Researcher: An arginine on a strand, with loops lying beside it, marks this site on the bacterial pyridoxal phosphate homeostasis protein.

The target is: MSGSVAERLASVRERVAAACARAGRPVESVTLVAVSKLKPADLIREAYAAGQRDFGENYAQELRDKAAELEDLEGLRWHAIGALQTNKVKYVARAAGAFHALDRLEVARELSKRREGAPPLPVYVEVNVGGESTKSGRRPTRSASSWMRSAPCRPPGGGADGAAAPTEEEARARADFQALRELARVHGLPGLSMGTTHDFEWAIEEGATVVRVGTAIFGERALKSP

The starting nanobody is: DVQLVESGGGLVQAGGSLRLSCAASGFTFAYFDMYWGRQAPGKGREWVSFIDKNGFYIAYASSVKGRFTISRDNAKNTLYLQMNNLKPEDTALYYCAKQNNGHISPGAESWGQGTQVTVSS

Folding the sequences together gives this model.
């Protein structure tokens, strides 16, 4: 009957739990980030009232503005999930609780500088695993690893019982997730921020510790009508 | 009301150890990142060690890395700091802090009153 934010959030949480169960993982091993880019603050308040505490924003100034507008919401954690130019670091450095797109040491140094006197910001290093270009553009991660301490990810539980082969889309997504997992393992970074609205269950089965889901929670906003 | 109550401080000789505890109440402890800070005589506050809500991300100030260990017990609403190989420069009032929304400006965080640690040479 309805598609309220609370109902859609509950549905996504059930899907997260089911994927965790299939992978033999506790549900608390996965953080659901509700991606709220371009959504009004009142939808964020609805998700918060339904228990959501982790929200993701792609755009640095939008994150700053929403963090200020929603400062009354205790325990809300902002995730900066979009690429970040050095001159935009000021907008997120003291408002975000995590950054998911670290791709350059200059950004990492600017984050540290702007947070001087405070604990460092948890970060996830962005890597490019798609496209078969080989010798992927692995970013220097050594300074970032000093800011993140990871818990071991549980290995995936039990195999499939021989069900139908996955589609090409599923196979490609899983290959990308597996490549990310291996790169993180090699560098001692078992935190894995991967998986979105269309593939987060596969990402969880491949070891994701953070999934970023927007449309399935917030829907597409229709044009206003009187 | 948020309450953060530190204990376990005291006088110890250089090279010694202390274990600090912070009992938390008035909020859902498991939903918040926490850290230990300290304030030495005549100096400003500085962070010492940080732990995220799940215990997965942990960080230390360079001056204490390798000597101090932060931990949390979400079932007991308690934050801990194991301090080993203490030095006179570790002498300070130690307090725990609740981070709020990742915001780190003054007034955005809640602090305990602290427990005194004094390290004699």
């Amino acid at each position: 009957m309805s598609g309220s934010v609370a109902e859609r959030l509950a549905s996504v949480r059930e899907r997260v739990a089911a994927a965790c169960a299939r992978a033999g993982r506790p549900v608390e091993s996965v953080t659901l980030v509700a991606v709220s880019k371009l959504k009004p603050a009142d939808l964020i308040r609805e998700a918060y009232a339904a228990g959501q505490r982790d929200f993701g924003e792609n755009y640095a100034q939008e994150l700053r503005d929403k963090a200020a507008e929603l400062e009354d919401l205790e325990g809300l954690r902002w995730h900066a999930i979009g690429a970040l130019q050095t001159n935009k670091v000021k907008y997120v450095a003291r408002a975000a609780g995590a950054f998911h797109a670290l791709d350059r040491l200059e950004v990492a140094r600017e984050l540290s500088k702007r947070r001087e006197g405070a604990p460092p910001l948890p970060v996830y290093v962005e890597v490019n695993v798609g496209g078969e270009s080989t010798k992927s553009g692995r970013r220097p991660t050594r300074s970032a690893s000093s800011w993140m301490r990871s818990a071991p990810c549980r290995p995936p539980g039990g195999g499939a019982d021989g069900a139908a082969a996955p589609t090409e889309e599923e196979a490609r997504a899983r290959a990308d997730f597996q490549a990310l997992r291996e790169l993180a393992r090699v560098h001692g970074l078992p935190g894995l921020s991967m998986g979105t609205t269309h593939d987060f269950e596969w990402a969880i089965e491949e070891g994701a510790t953070v999934v970023r889901v927007g449309t399935a929670i917030f829907g597409e906003r229709a044009l206003k009508s009187p | 009301d948020v309450q953060l109550v530190e204990s376990g401080g005291g006088l110890v000789q250089a090279g010694g150890s202390l274990r600090l505890s912070c009992a938390a109440s008035g909020f859902t402890f498991a939903y918040f990142d926490m850290y230990w800070g300290r304030q030495a005589p005549g100096k400003g506050r500085e962070w010492v060690s940080f732990i995220d809500k799940n215990g997965f991300y942990i960080a230390y100030a360079s001056s204490v890395k390798g000597r101090f260990t932060i931990s949390r017990d979400n079932a007991k609403n308690t934050l801990y700091l194991q301090m080993n190989n203490l030095k006179p420069e570790d002498t300070a009032l130690y307090y725990c802090a609740k981070q709020n929304n990742g915001h780190i400006s003054p007034g955005a965080e809640s602090w305990g009153q602290g427990t005194q640690v004094t390290v004699s040479s």

How do they meet?

Modeller: All structures and outcomes here come from computation, not experiment. That arginine, target R77, forms a salt bridge with binder D33. The binder's CDR2 and framework W47 cover the target's proline-rich loop, A118 to P122, while CDR3 reaches target G75, L76 and R94. Numbering is sequential along each chain, not by an antibody scheme.

Researcher: The first mutant has D to S at position 33, the salt-bridging residue, and G to A at 102, which grazes target R94 to G97. How does that change affinity?

Modeller: It probably lowers it. The salt bridge goes, and binder A102 ends up near target A67, suggesting that CDR3 is displaced. Either could contribute.

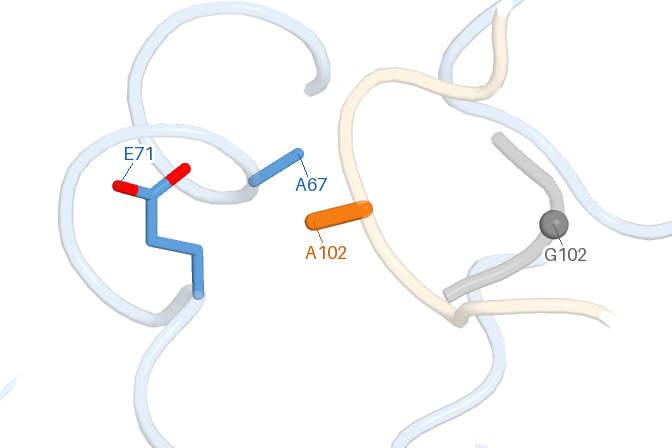
G to A at 102 near target A67 and E71, with the old binder overlaid on the new pose, old side chain gray, new orange and target blue. In every panel, a dashed line is a polar contact in that particular model; the text follows the consensus of the predictions, so the two can differ.

Researcher: Take Y to F at position 31, which brushes target G75, with G to Y at the lightly touching 102. Will this bind worse?

Modeller: Yes, it is predicted to. Binder F31 meets target R53, and Y102 lies against target R77 and A95 to G97, but binder I104 loses its packing on target R94. The added ring may unseat that neighbour.

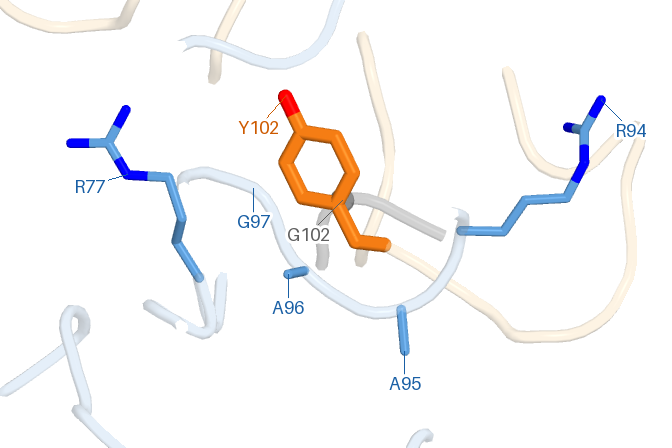
G to Y at 102, with target R77 and R94 to G97.

Researcher: Binder K53 pairs with target D54 beside R77, N101 hydrogen-bonds to the target's G75 and L76 backbone, and S105 grazes target R94. Are K to Y at position 53, N to V at 101 and S to W at 105 likely to hurt?

Modeller: Yes, they likely do. Binder Y53 hydrogen-bonds to target D54 and W105 to target G117, but the pose shifts. Valine cannot make asparagine's side-chain bonds, a possible cost.

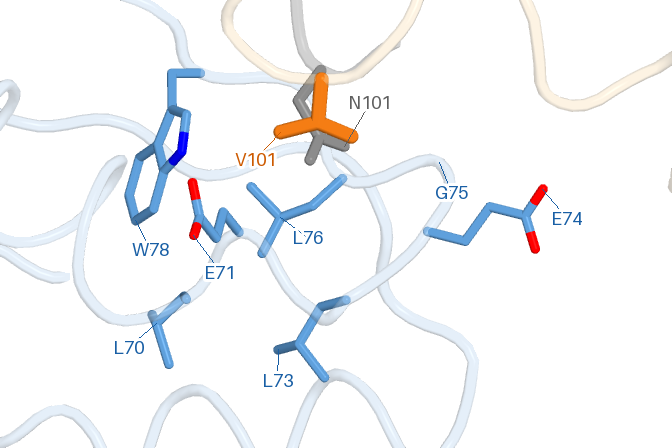
N to V at 101, with target E74, G75 and L76.

Researcher: Binder F32 rests on target E74 and G75, F50 on target P119 and P122, and I104 on target R94 and A118. What are F to M at position 32, F to P at 50 and I to V at 104 likely to do to binding?

Modeller: Likely nothing, so they are not kept. The first two edits each shed a contact, while valine holds target R94 and adds R115. New hydrogen bonds elsewhere may help offset the losses.

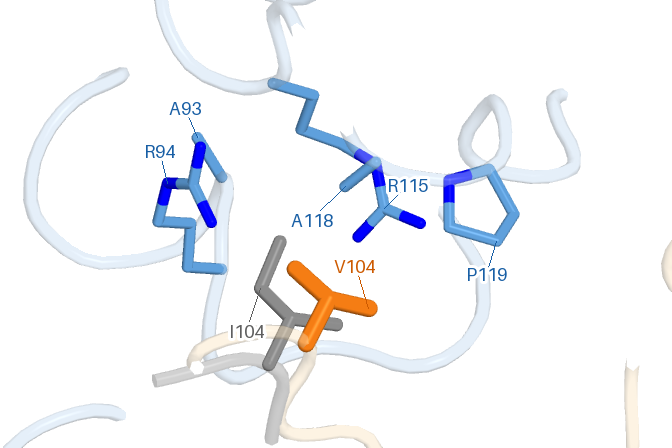
I to V at 104, with target R94, R115 and A118.

Researcher: Now I to V at position 104 comes with F to G at 56, which touches target A151, and N to P at the hydrogen-bonding 101. Does the association weaken or strengthen?

Modeller: It weakens greatly in the prediction. Binder G56 makes little contact, P101 moves onto target G97, and V104 leaves target R94. Since valine was tolerated before, the lost ring or the rigid proline seems the likelier cause.

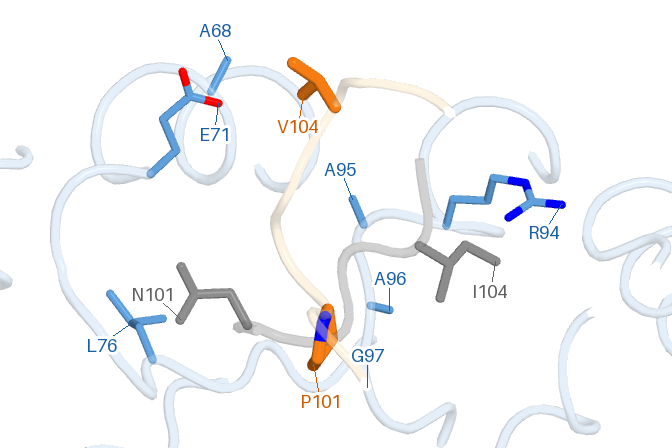
N to P at 101 and I to V at 104, with target A68, E71, R94 and G97.

Researcher: Binder 101, 102 and 104 span target G75 to R94 and A118. Should N to T at position 101, G to L at 102 and I to N at 104 go into affinity maturation?

Modeller: No, they seem to undermine predicted binding severely. Binder T101 loses the hydrogen bonds, L102 takes over target R94, and N104 merely skims target E71. That patch may need a nonpolar residue at binder 104.

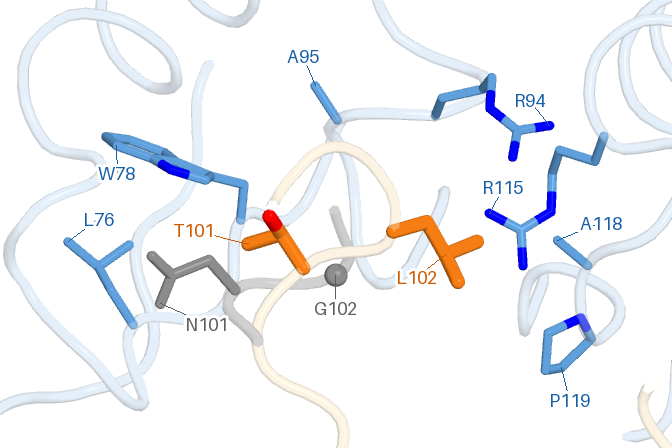
N to T at 101 and G to L at 102, with target L76, R94 and R115.

Researcher: Binder Y57 lies on target P122, W147 and M148, bonding to W147's backbone, and binder S105 grazes target R94. How do Y to F at position 57 and S to A at 105 change affinity?

Modeller: They probably raise it, and this mutant replaces the start as the running best. Binder F57 gives up the hydrogen bond but adds target Y124, while A105 has no lasting contact. A plain ring may suit this largely hydrophobic patch, though neither edit is isolated.

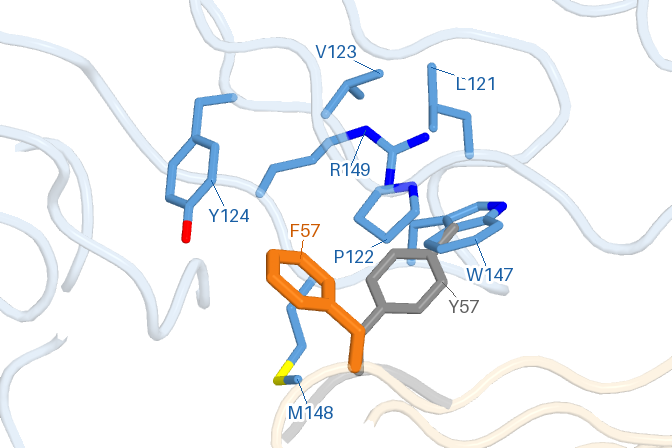
Y to F at 57, with target P122, Y124, W147 and M148.

Researcher: Binder N101 now bonds to target G75, L76 and G97, and H103 brushes target R94 and A95. Will N to Y at position 101 with H to V at 103 bind worse?

Modeller: Yes, that is the expectation. The pose shifts, putting binder Y101 on target A96 and G97, and V103 on target R64, A67 and A68. Binder I104 loses its hydrogen bonds to target R94, which the new packing apparently cannot replace.

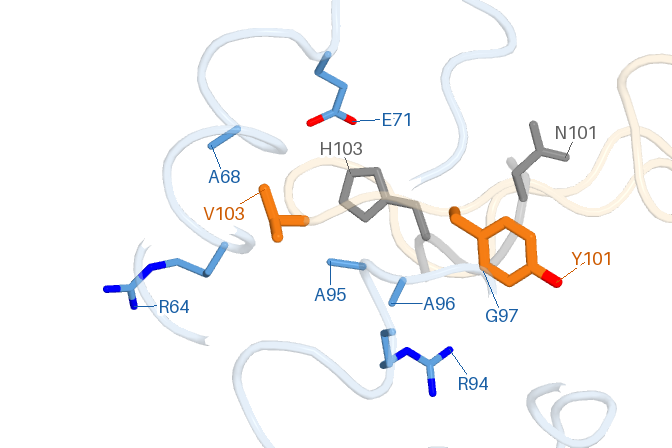
N to Y at 101 and H to V at 103, with target R64, A68, A96 and G97.

Researcher: Binder F56 and F57 both touch target M148 in that hydrophobic patch. Are F to N at position 56 and F to M at 57 likely to hurt?

Modeller: Yes, they likely hurt. Binder N56 turns to target E28 and S29, and M57 keeps only target M148. Packing on the proline-rich loop also thins, so the rings may help seat CDR2.

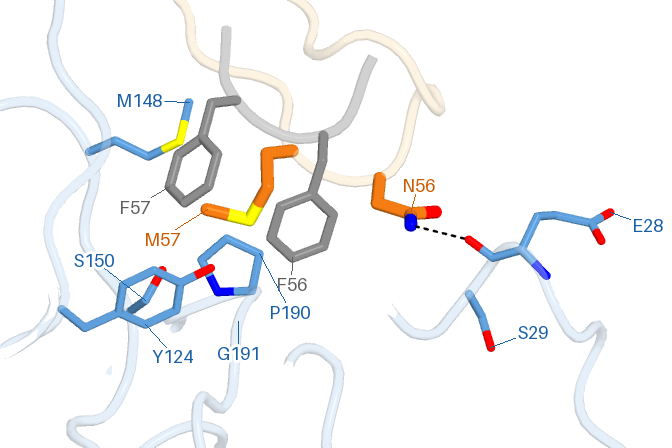
F to N at 56 and F to M at 57, with target E28, S29 and M148.

Researcher: Binder T28 has no stable contact, D52 grazes target R77, and K53 still pairs with target D54. What might T to D at position 28, D to M at 52 and K to Y at 53 do to binding?

Modeller: Likely enhance it, and all three join the running best. In a shifted pose, binder M52 meets target P122, Y53 lies on target R77 and bonds to target T31, and D28 stays free. Removing a positive charge beside the arginine may help, but the same tyrosine appeared in a poorer mutant, so context matters.

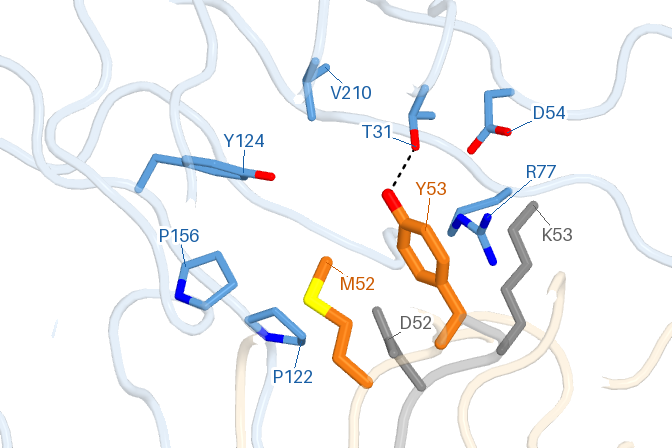
D to M at 52 and K to Y at 53, with target T31, D54, R77 and P122.

Researcher: Binder N101 now bonds to target G75 and R77, while binder A105 and G107 touch nothing steadily. Do N to G at position 101, A to N at 105 and G to L at 107 weaken or strengthen association?

Modeller: Neither, as modelled, so the running best stands. Glycine only skims the target around R77, the other two stay unengaged, and binder M52 leaves target P122. The asparagine seems dispensable here.

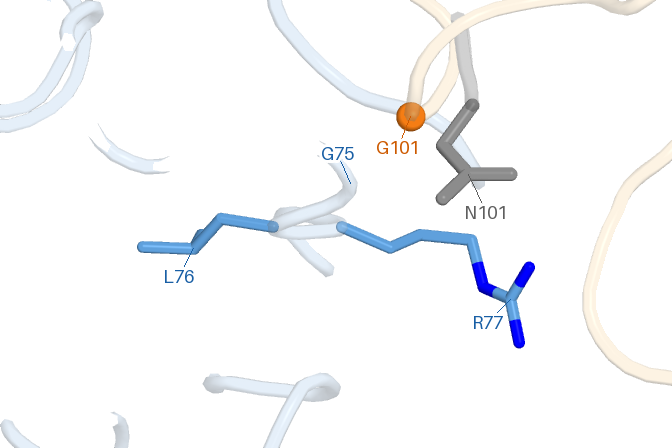
N to G at 101, with target G75, L76 and R77.

Researcher: Should N to G at position 101 go into maturation with A to S at 30 and E to D at 109, two positions without steady contacts?

Modeller: Yes, this seems to boost predicted binding, and it becomes the running best. Binder G101 bonds backbone to backbone with target G97, N100 bonds to target G75, and F57 gains target S146 and M148. Glycine may let CDR3 settle closer. Binder S30 and D109 remain unengaged, so contacts don't explain why this combination fares differently.

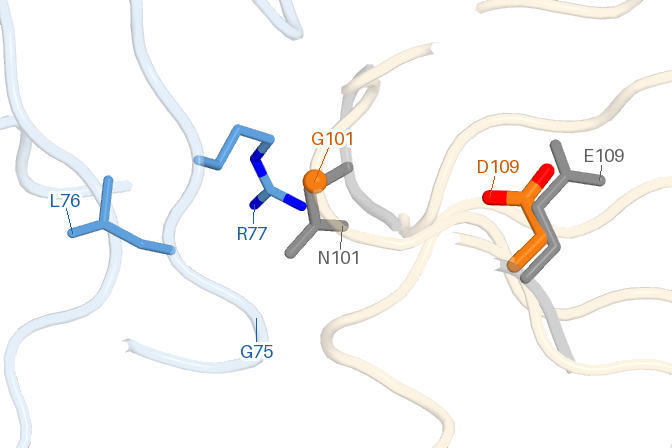
N to G at 101 and E to D at 109, with target G75, L76 and R77.

Researcher: Binder Y31 and Y53 both engage target R77, and G101 holds target G97. How do Y to L at position 31, Y to V at 53 and G to P at 101 change affinity?

Modeller: They probably lower it. Binder L31 moves to target R53, and V53 scarcely reaches target R77. Proline rests on target G75 to R77 but lacks an amide hydrogen, and the G97 bond disappears along with neighbouring CDR3 bonds, plausibly part of the cost.

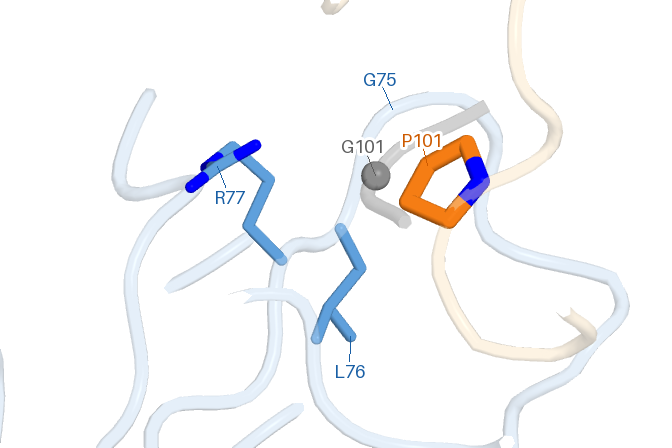
G to P at 101, with target G75, L76 and R77.

Researcher: Binder A59 touches target P120, and I104 sits against target R94, R115 and A118. Will A to N at position 59 with I to Y at 104 bind worse?

Modeller: Yes, by prediction. Binder N59 keeps target P120, and Y104 keeps the backbone bond to target R94 but loses R115. Binder F57 also loses target S146. Tyrosine may fit less well, though the asparagine could share the blame.

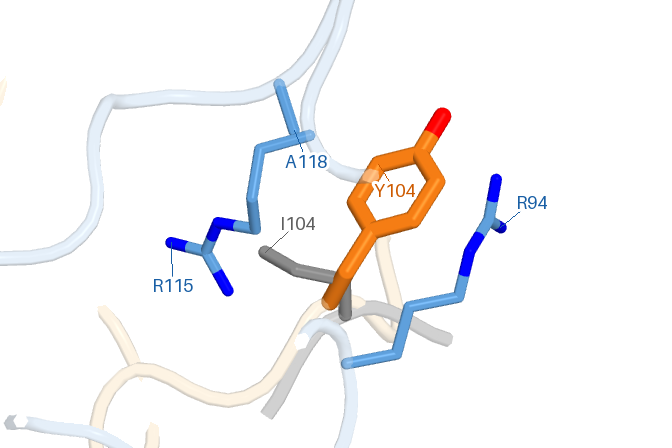
I to Y at 104, with target R94, R115 and A118.

Researcher: Which design is best overall?

Modeller: The one carrying D28, S30, M52, Y53, F57, G101, A105 and D109. It is predicted to bind far better than the start, with a confidently modelled interface.

Its sequence is: DVQLVESGGGLVQAGGSLRLSCAASGFDFSYFDMYWGRQAPGKGREWVSFIMYNGFFIAYASSVKGRFTISRDNAKNTLYLQMNNLKPEDTALYYCAKQNGGHIAPGADSWGQGTQVTVSS

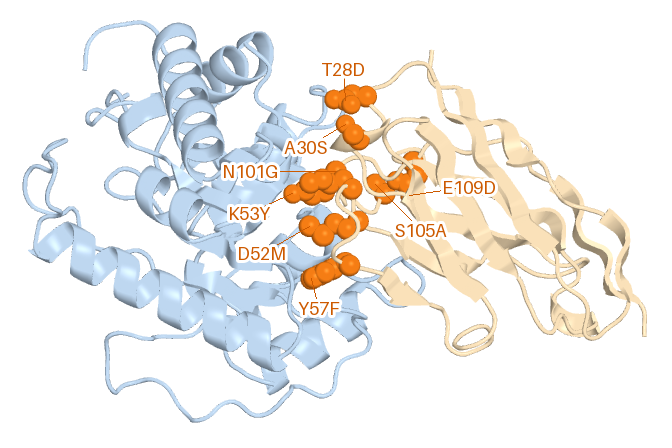
The final complex, with the target pale blue, the binder pale orange and side chains that differ from the start as orange spheres.

Researcher: What does this target want from a binder?

Modeller: The predictions favor a hydrophobic face, binder Y35, W47, F50, M52 and A59, over the target's proline-rich loop. They favor rings at binder 56 and 57, against target P190 and M148 respectively, and an uncharged tyrosine at 53 against target R77. In CDR3 they favor backbone hydrogen bonding, with glycines at 101 and 102 and a branched aliphatic residue at 104 beside target R94.

They disfavor mutants with proline or bulk at binder 101, larger residues at 102, asparagine or tyrosine at 104, or lost rings at 56 and 57. Because the edits came in groups, each single-position preference remains an inference.